The target was an OB-fold putative lipoprotein from Enterobacteriaceae.

Target sequence: MFQGATSLYTAEEVYSRFKEHEFRATNDFKKCRLMVTGKIKKIGTVTFSKNPLVTLYISGSNEGLKFIFENTDYNNDKVAKLNVGDTVIIAGWNARPGTFEGIFLGKVRTSS

Starting minibinder sequence: PSIKEIKKLMRKAIAGDSLAMAKLFMGVYEFMEKNGIKRMRLIAERIVKGRLYRAILTAHRDKNGNIRIRLRIFEIPQ

Here is the predicted structure of the unmutated complex.
Amino acid sequence: MFQGATSLYTAEEVYSRFKEHEFRATNDFKKCRLMVTGKIKKIGTVTFSKNPLVTLYISGSNEGLKFIFENTDYNNDKVAKLNVGDTVIIAGWNARPGTFEGIFLGKVRTSS
Amino acid sequence: PSIKEIKKLMRKAIAGDSLAMAKLFMGVYEFMEKNGIKRMRLIAERIVKGRLYRAILTAHRDKNGNIRIRLRIFEIPQ
């Protein structure tokens, strides 16, 4: 059972907070389950790993906002259904500055 | 998804279902986009281990057009 507040953050908001004050942002997001929405820039794996790595687009940034997922059949199936340019919601928490550990992955369809 | 489906996900989120939480936020986002809705507020309740909990979901488009969603879950004293 869960008590508290959960808000949907944009990837831009999360990235901006880390750029503004990395230490504070790390503390703000520490031990928090986040819901982050953004557009997929890149889908890959961590170097020398089969762990999925999903990068969300950040205007003016080549690095983007990175989410690492545990290498499980569930996560691999979810990631396999994604494409660059898709808008997604990712649930996770701050693993290290600028990088998040994804708990699960949600896809959001844009209206036509 | 329908409002009824969204409320069902809210009740699952009260029980601590993390996947339902993600599906809830996805569903609200999609509902607002598909139907062109600028704001909405939903309430759902559930008893967990004999205690009554209420979830309040609010969503709106901010001044920049970004969809903002907040979910609050709290116990109702009996």
């Amino acid at each position: 059972m869960f008590q508290g507040a959960t808000s949907l953050y944009t990837a831009e908001e999360v990235y901006s907070r880390f750029k503004e004050h990395e230490f504070r942002a790390t503390n703000d997001f520490k031990k928090c389950r986040l819901m982050v929405t953004g557009k997929i820039k890149k889908i890959g794996t961590v170097t020398f790993s089969k762990n999925p790595l999903v990068t969300l687009y950040i205007s003016g940034s080549n690095e983007g906002l990175k989410f690492i997922f545990e290498n499980t059949d569930y996560n691999n199936d979810k990631v396999a259904k994604l494409n660059v340019g898709d808008t997604v919601i990712i649930a996770g928490w701050n693993a290290r500055p600028g990088t998040f550990e994804g708990i699960f992955l949600g896809k959001v369809r844009t209206s036509s | 998804p329908s409002i009824k489906e969204i409320k069902k996900l809210m009740r699952k989120a009260i029980a601590g279902d993390s996947l339902a939480m993600a599906k809830l936020f996805m569903g609200v986002y999609e509902f607002m986009e598909k139907n062109g809705i600028k704001r909405m507020r939903l309430i759902a309740e559930r008893i967990v281990k004999g205690r009554l909990y209420r979830a309040i979901l609010t969503a709106h488009r901010d001044k920049n057009g970004n969809i903002r969603i907040r979910l609050r879950i709290f116990e109702i004293p009996q």

All structures and changes in binding described here were computed predictions, and none was checked by experiment.

The first design, F25L+E33I, was predicted to bind worse than the starting baseline. On binder helix 2, F25 had rested against target T6, S7, L8 and M35, while E33 had no consistent partner. The variant could not be placed reliably, so losing the broad aromatic face was a plausible cause, though not an isolated one.

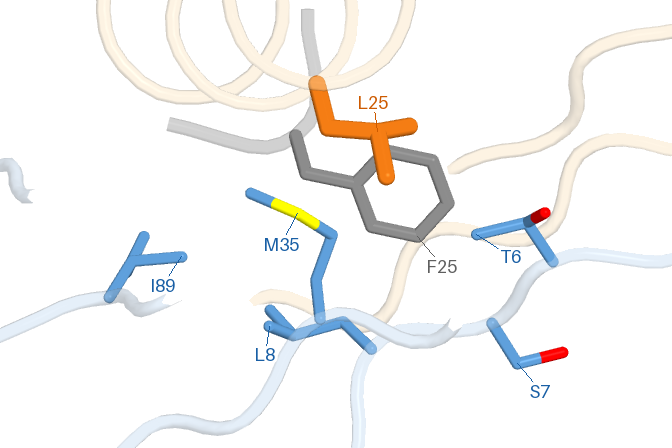
F25L beside target T6, S7, L8, M35 and I89, with the old side chain gray, the new one orange and target residues blue. Only one of the repeated predictions is pictured each time, with dashes for its possible hydrogen bonds; the text goes by what most predictions agree on, which may be fewer bonds.

S18F, also on helix 2, was predicted to bind better and became the baseline. The serine had hydrogen-bonded to target R33, whereas the phenylalanine lay against R33, M35, A91 and I103. Covering this largely nonpolar patch was apparently worth more than the polar bond.

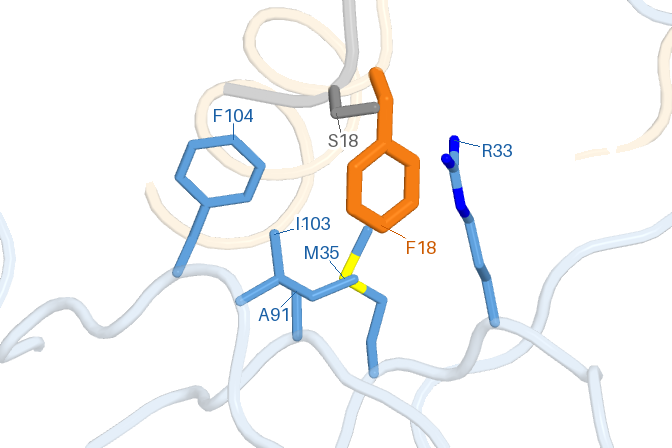
S18F with target R33, M35, A91, I103 and F104.

With E30R+I69F, predicted binding was worse. On helix 2, R30 traded the glutamate's contact with target V108 for a hydrogen bond to the K107 backbone. On strand 3, F69 still touched target L8 but lacked the isoleucine's backbone hydrogen bond to it. Binder F18 also lost target I103, and binder Y29 lost L8. The bulky ring may have disturbed the strand pairing, although either edit could have been responsible.

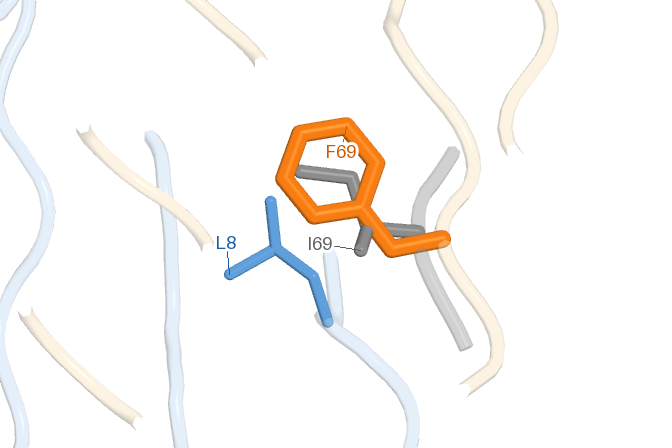
I69F next to target L8.

I67W+R68W, on strand 3, was predicted to bind far worse. Binder I67 had only grazed target L8, but R68 had formed a salt bridge with target E13. No dependable complex emerged to show whether the missing charge or the bulk of two indoles mattered more.

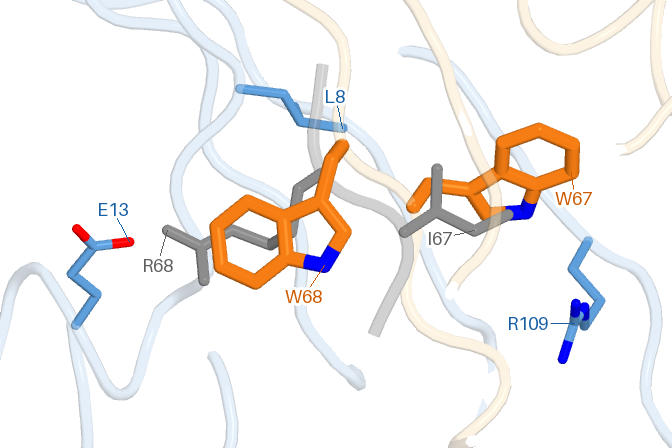
I67W and R68W with target L8, E13 and R109.

Predicted binding was also far worse for A13L+E30L. Binder A13, on helix 1, had lightly touched target F2, and E30 had leaned on target V108. The variant's position was uncertain, leaving crowding at 13 and lost polarity at 30 as conjectures.

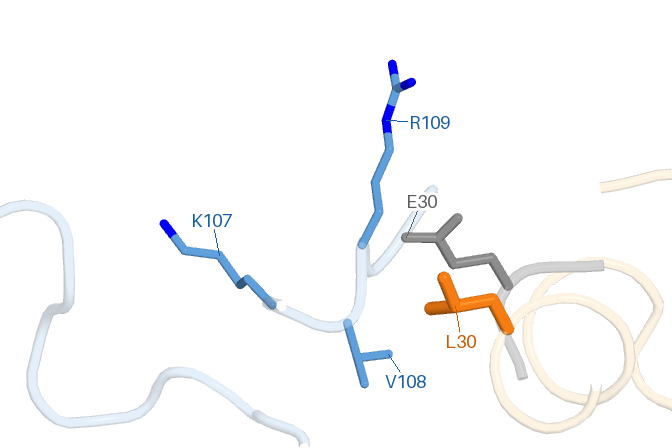
E30L near target K107, V108 and R109.

The single edit V48A, on strand 1, was predicted to bind far worse. The valine had hardly reached target M1, so its contacts did not explain the result, and the variant gave no trustworthy complex. Valine favors β-strands and may have supported the binder's own fold.

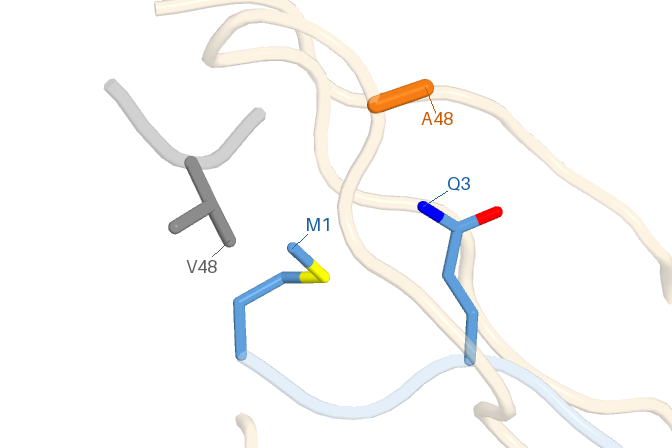
V48A laid onto the baseline pose, with target M1 and Q3.

L19V+Y53L gave far worse predicted binding. Binder L19, on helix 2, had contacted target F104, and Y53, on strand 2, had lain against target M1 and Q3. Smaller side chains might have fallen short of these partners, and valine suits helices poorly, but there was no reliable structure to check.

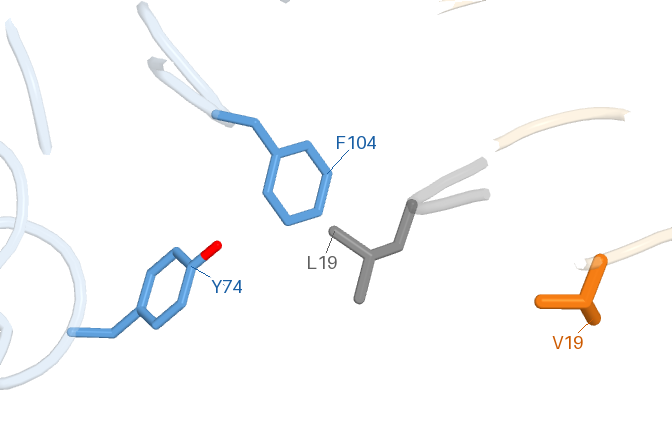
L19V superimposed on the baseline pose, with target Y74 and F104.

Y53F was predicted to bind far worse and yielded no convincing arrangement. Phenylalanine retained the ring, so the tyrosine's packing against target M1 and Q3 offered little explanation. The hydroxyl may have had a role that those contacts did not reveal.

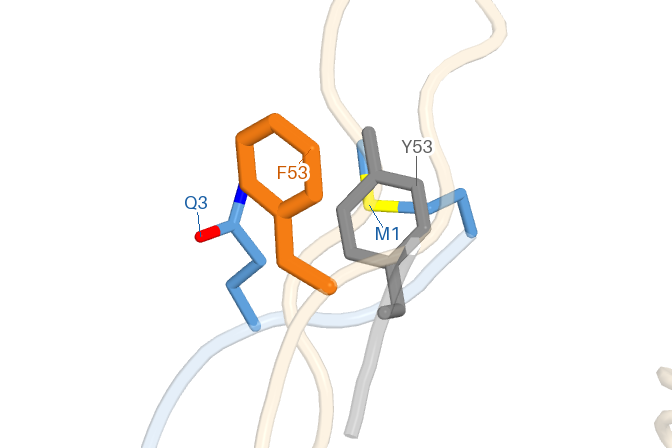
Y53F overlaid on the baseline pose, with target M1 and Q3.

M21K+R70H was predicted to bind better, and both edits were carried forward. On helix 2, M21 had nestled among target F2, T6 and M35, while the lysine instead hydrogen-bonded to T6. On strand 3, H70 preserved the arginine's hydrogen bond to target S7. Binder I14 and A15 lost their backbone bonds to target F2 and M1, respectively, and binder Y53 lost M1. These changes did not clearly explain the gain, and neither edit could be credited alone.

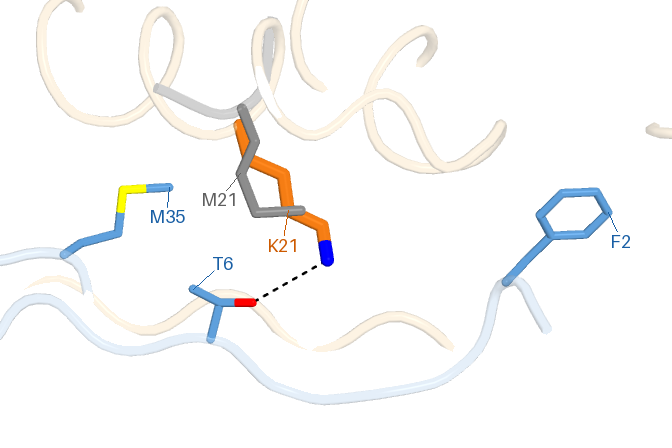
M21K among target F2, T6 and M35.

Adding E30Q led to better predicted binding and a new baseline. The glutamate had by now only skimmed target K107 and V108, whereas glutamine hydrogen-bonded to the K107 backbone and settled against V108. An amide can donate a hydrogen bond where a carboxylate cannot, which probably helped; R30 had also bonded to that backbone, but alongside I69F. In addition, binder K21 gained packing with target T6 and M35, and binder E33 with target R109.

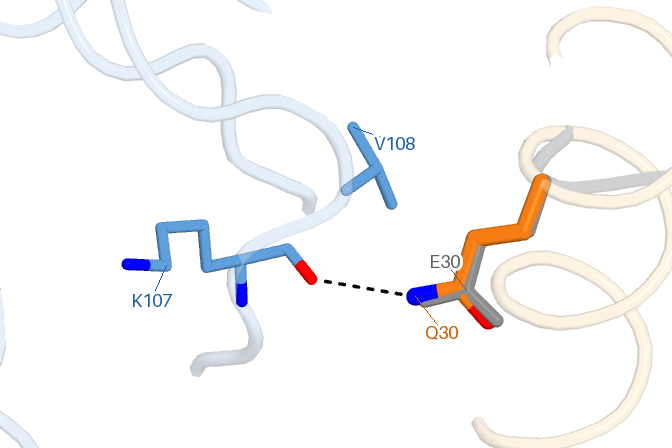
E30Q beside target K107 and V108.

I73V, on strand 3, left predicted binding about the same and was not kept. Like isoleucine, valine touched target F2 and Q3 and paired with the G4 backbone, suggesting that either β-branched residue served here. Binder K21 lost its packing with target T6 and M35, and binder Y53 with Q3, at no evident cost.

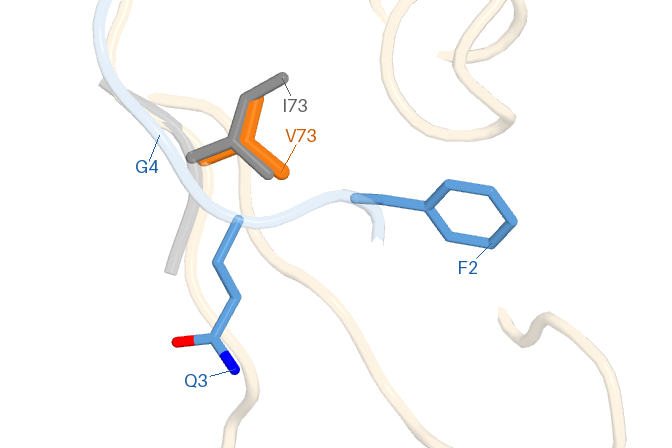
I73V with target F2, Q3 and G4.

The charge reversal R68D was predicted to bind far worse. It replaced the salt-bridge partner of target E13 with a short acid that would be expected to repel it. Although the variant could not be positioned with confidence, this result and the earlier tryptophan design were both consistent with a need for positive charge here.

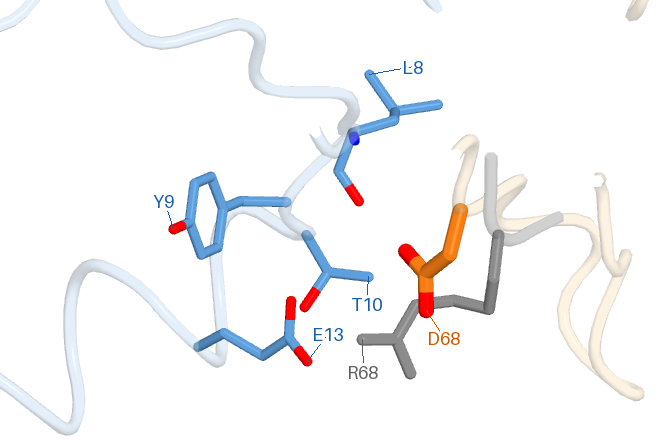
R68D placed on the baseline pose, with target L8, Y9, T10 and E13.

For I69T, the prediction was worse binding. Threonine kept the backbone hydrogen bond to target L8 but gave up the side-chain packing, suggesting that pairing alone was not enough. Binder M26 lost target I89, and binder E33 lost target R109, which now lay near the like charge of binder R61. A new contact between binder R68 and target T10 evidently did not compensate.

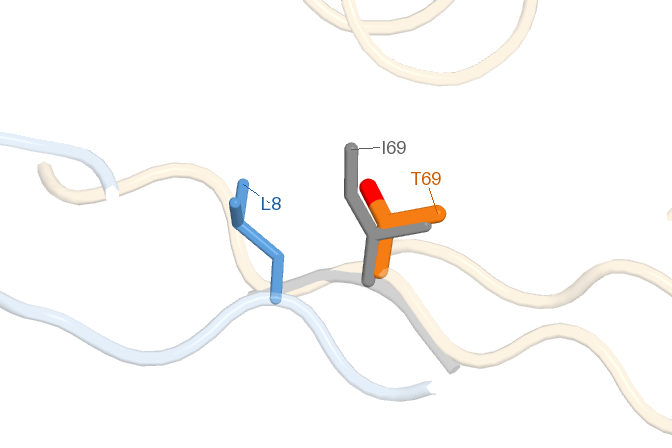
I69T alongside target L8.

K21R+Q30G was predicted to bind worse. Arginine reproduced the lysine's hydrogen bond to target T6 and its packing with T6 and M35, while glycine lost the glutamine's hold on target K107 and V108. That made Q30G the likelier cause, particularly as glycine tends to destabilize helices, but the edits were not separated.

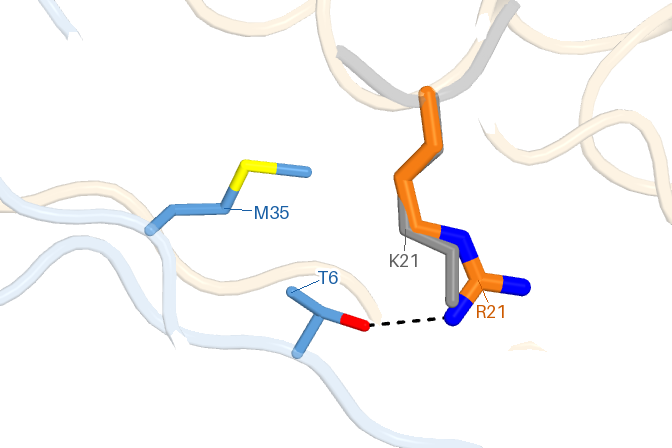
K21R with target T6 and M35.

Worse binding was likewise predicted for K21E+H70R. Glutamate maintained the lysine's interactions with target T6 and M35. The restored arginine only brushed target A5, T6 and S7, without the S7 hydrogen bond, and binder I73 lost target Q3. Because R70 had made that bond in an earlier baseline, its effect may have depended on its surroundings, including the new charge at 21.

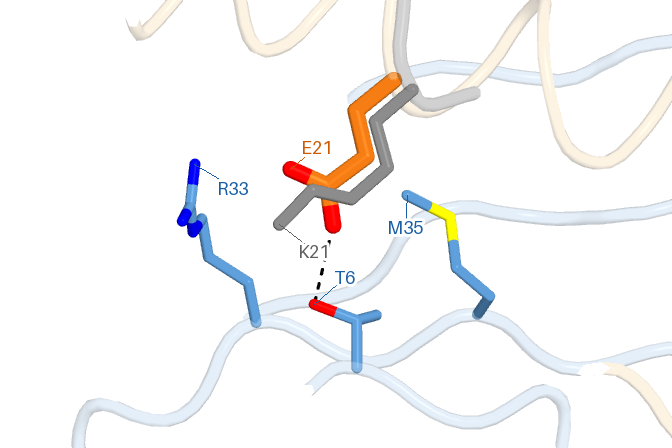
K21E near target T6, R33 and M35.

A22F+F74A was predicted to bind better and was kept. On helix 2, A22 had reached target M35 and F104, and phenylalanine extended this to I89 and L105. Position 74, on strand 3, made only glancing contact with target Q3 before and after. Binder F18 gained target F104, while binder K21 lost its interactions with T6 and M35. Fuller coverage of the hydrophobic surface was the likeliest explanation, though a contribution from F74A could not be excluded.

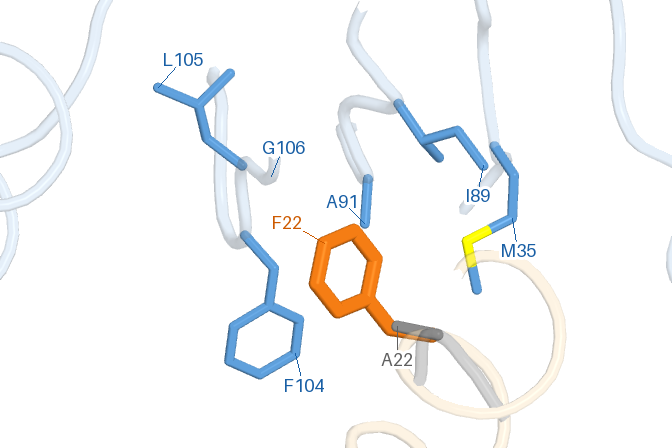
A22F among target M35, I89, A91, F104, L105 and G106.

That design was the best overall. It carried S18F+M21K+A22F+E30Q+R70H+F74A, had a confidently modelled interface and was predicted to bind far better than the start.

Final sequence: PSIKEIKKLMRKAIAGDFLAKFKLFMGVYQFMEKNGIKRMRLIAERIVKGRLYRAILTAHRDKNGNIRIHLRIAEIPQ

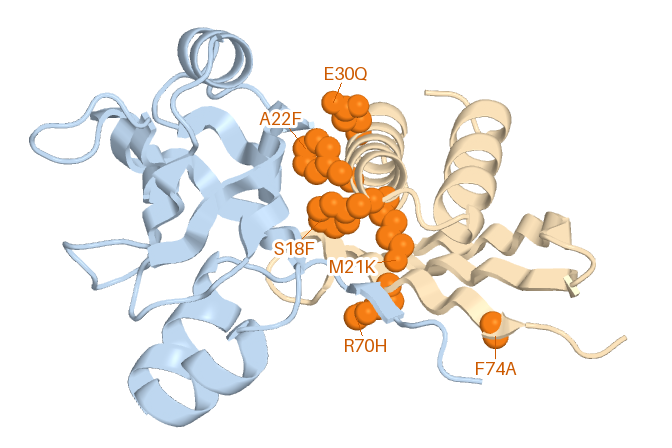
The final complex, with the target pale blue, the binder pale orange and side chains that differ from the start as orange spheres.

Taken together, the predictions favored a helix that laid large hydrophobic side chains across the target's strands. Binder F18, L19, F22, F25, M26 and Y29 covered the surface around target L8, M35, I89, F104 and V108. Polar residues suited the rim, with binder Q30 bonding to the target K107 backbone and binder E33 forming a salt bridge with target R109.

They also favored a strand paired with the target, through backbone bonds from binder 69, 71 and 73 to target L8, T6 and G4. Along it, the preferred side chains were arginine at 68 facing target E13, isoleucine at 69, a hydrogen-bonding residue such as histidine at 70 for target S7, and isoleucine or valine at 73.

In the binder, the predictions argued against an acid at 68, threonine at 69, and trimming V48 or Y53, however modest their contacts looked. Less certainly, because the evidence came from paired edits, they disfavored shrinking F25, placing glycine or leucine at 30, and crowding positions 67 to 69 with aromatic rings.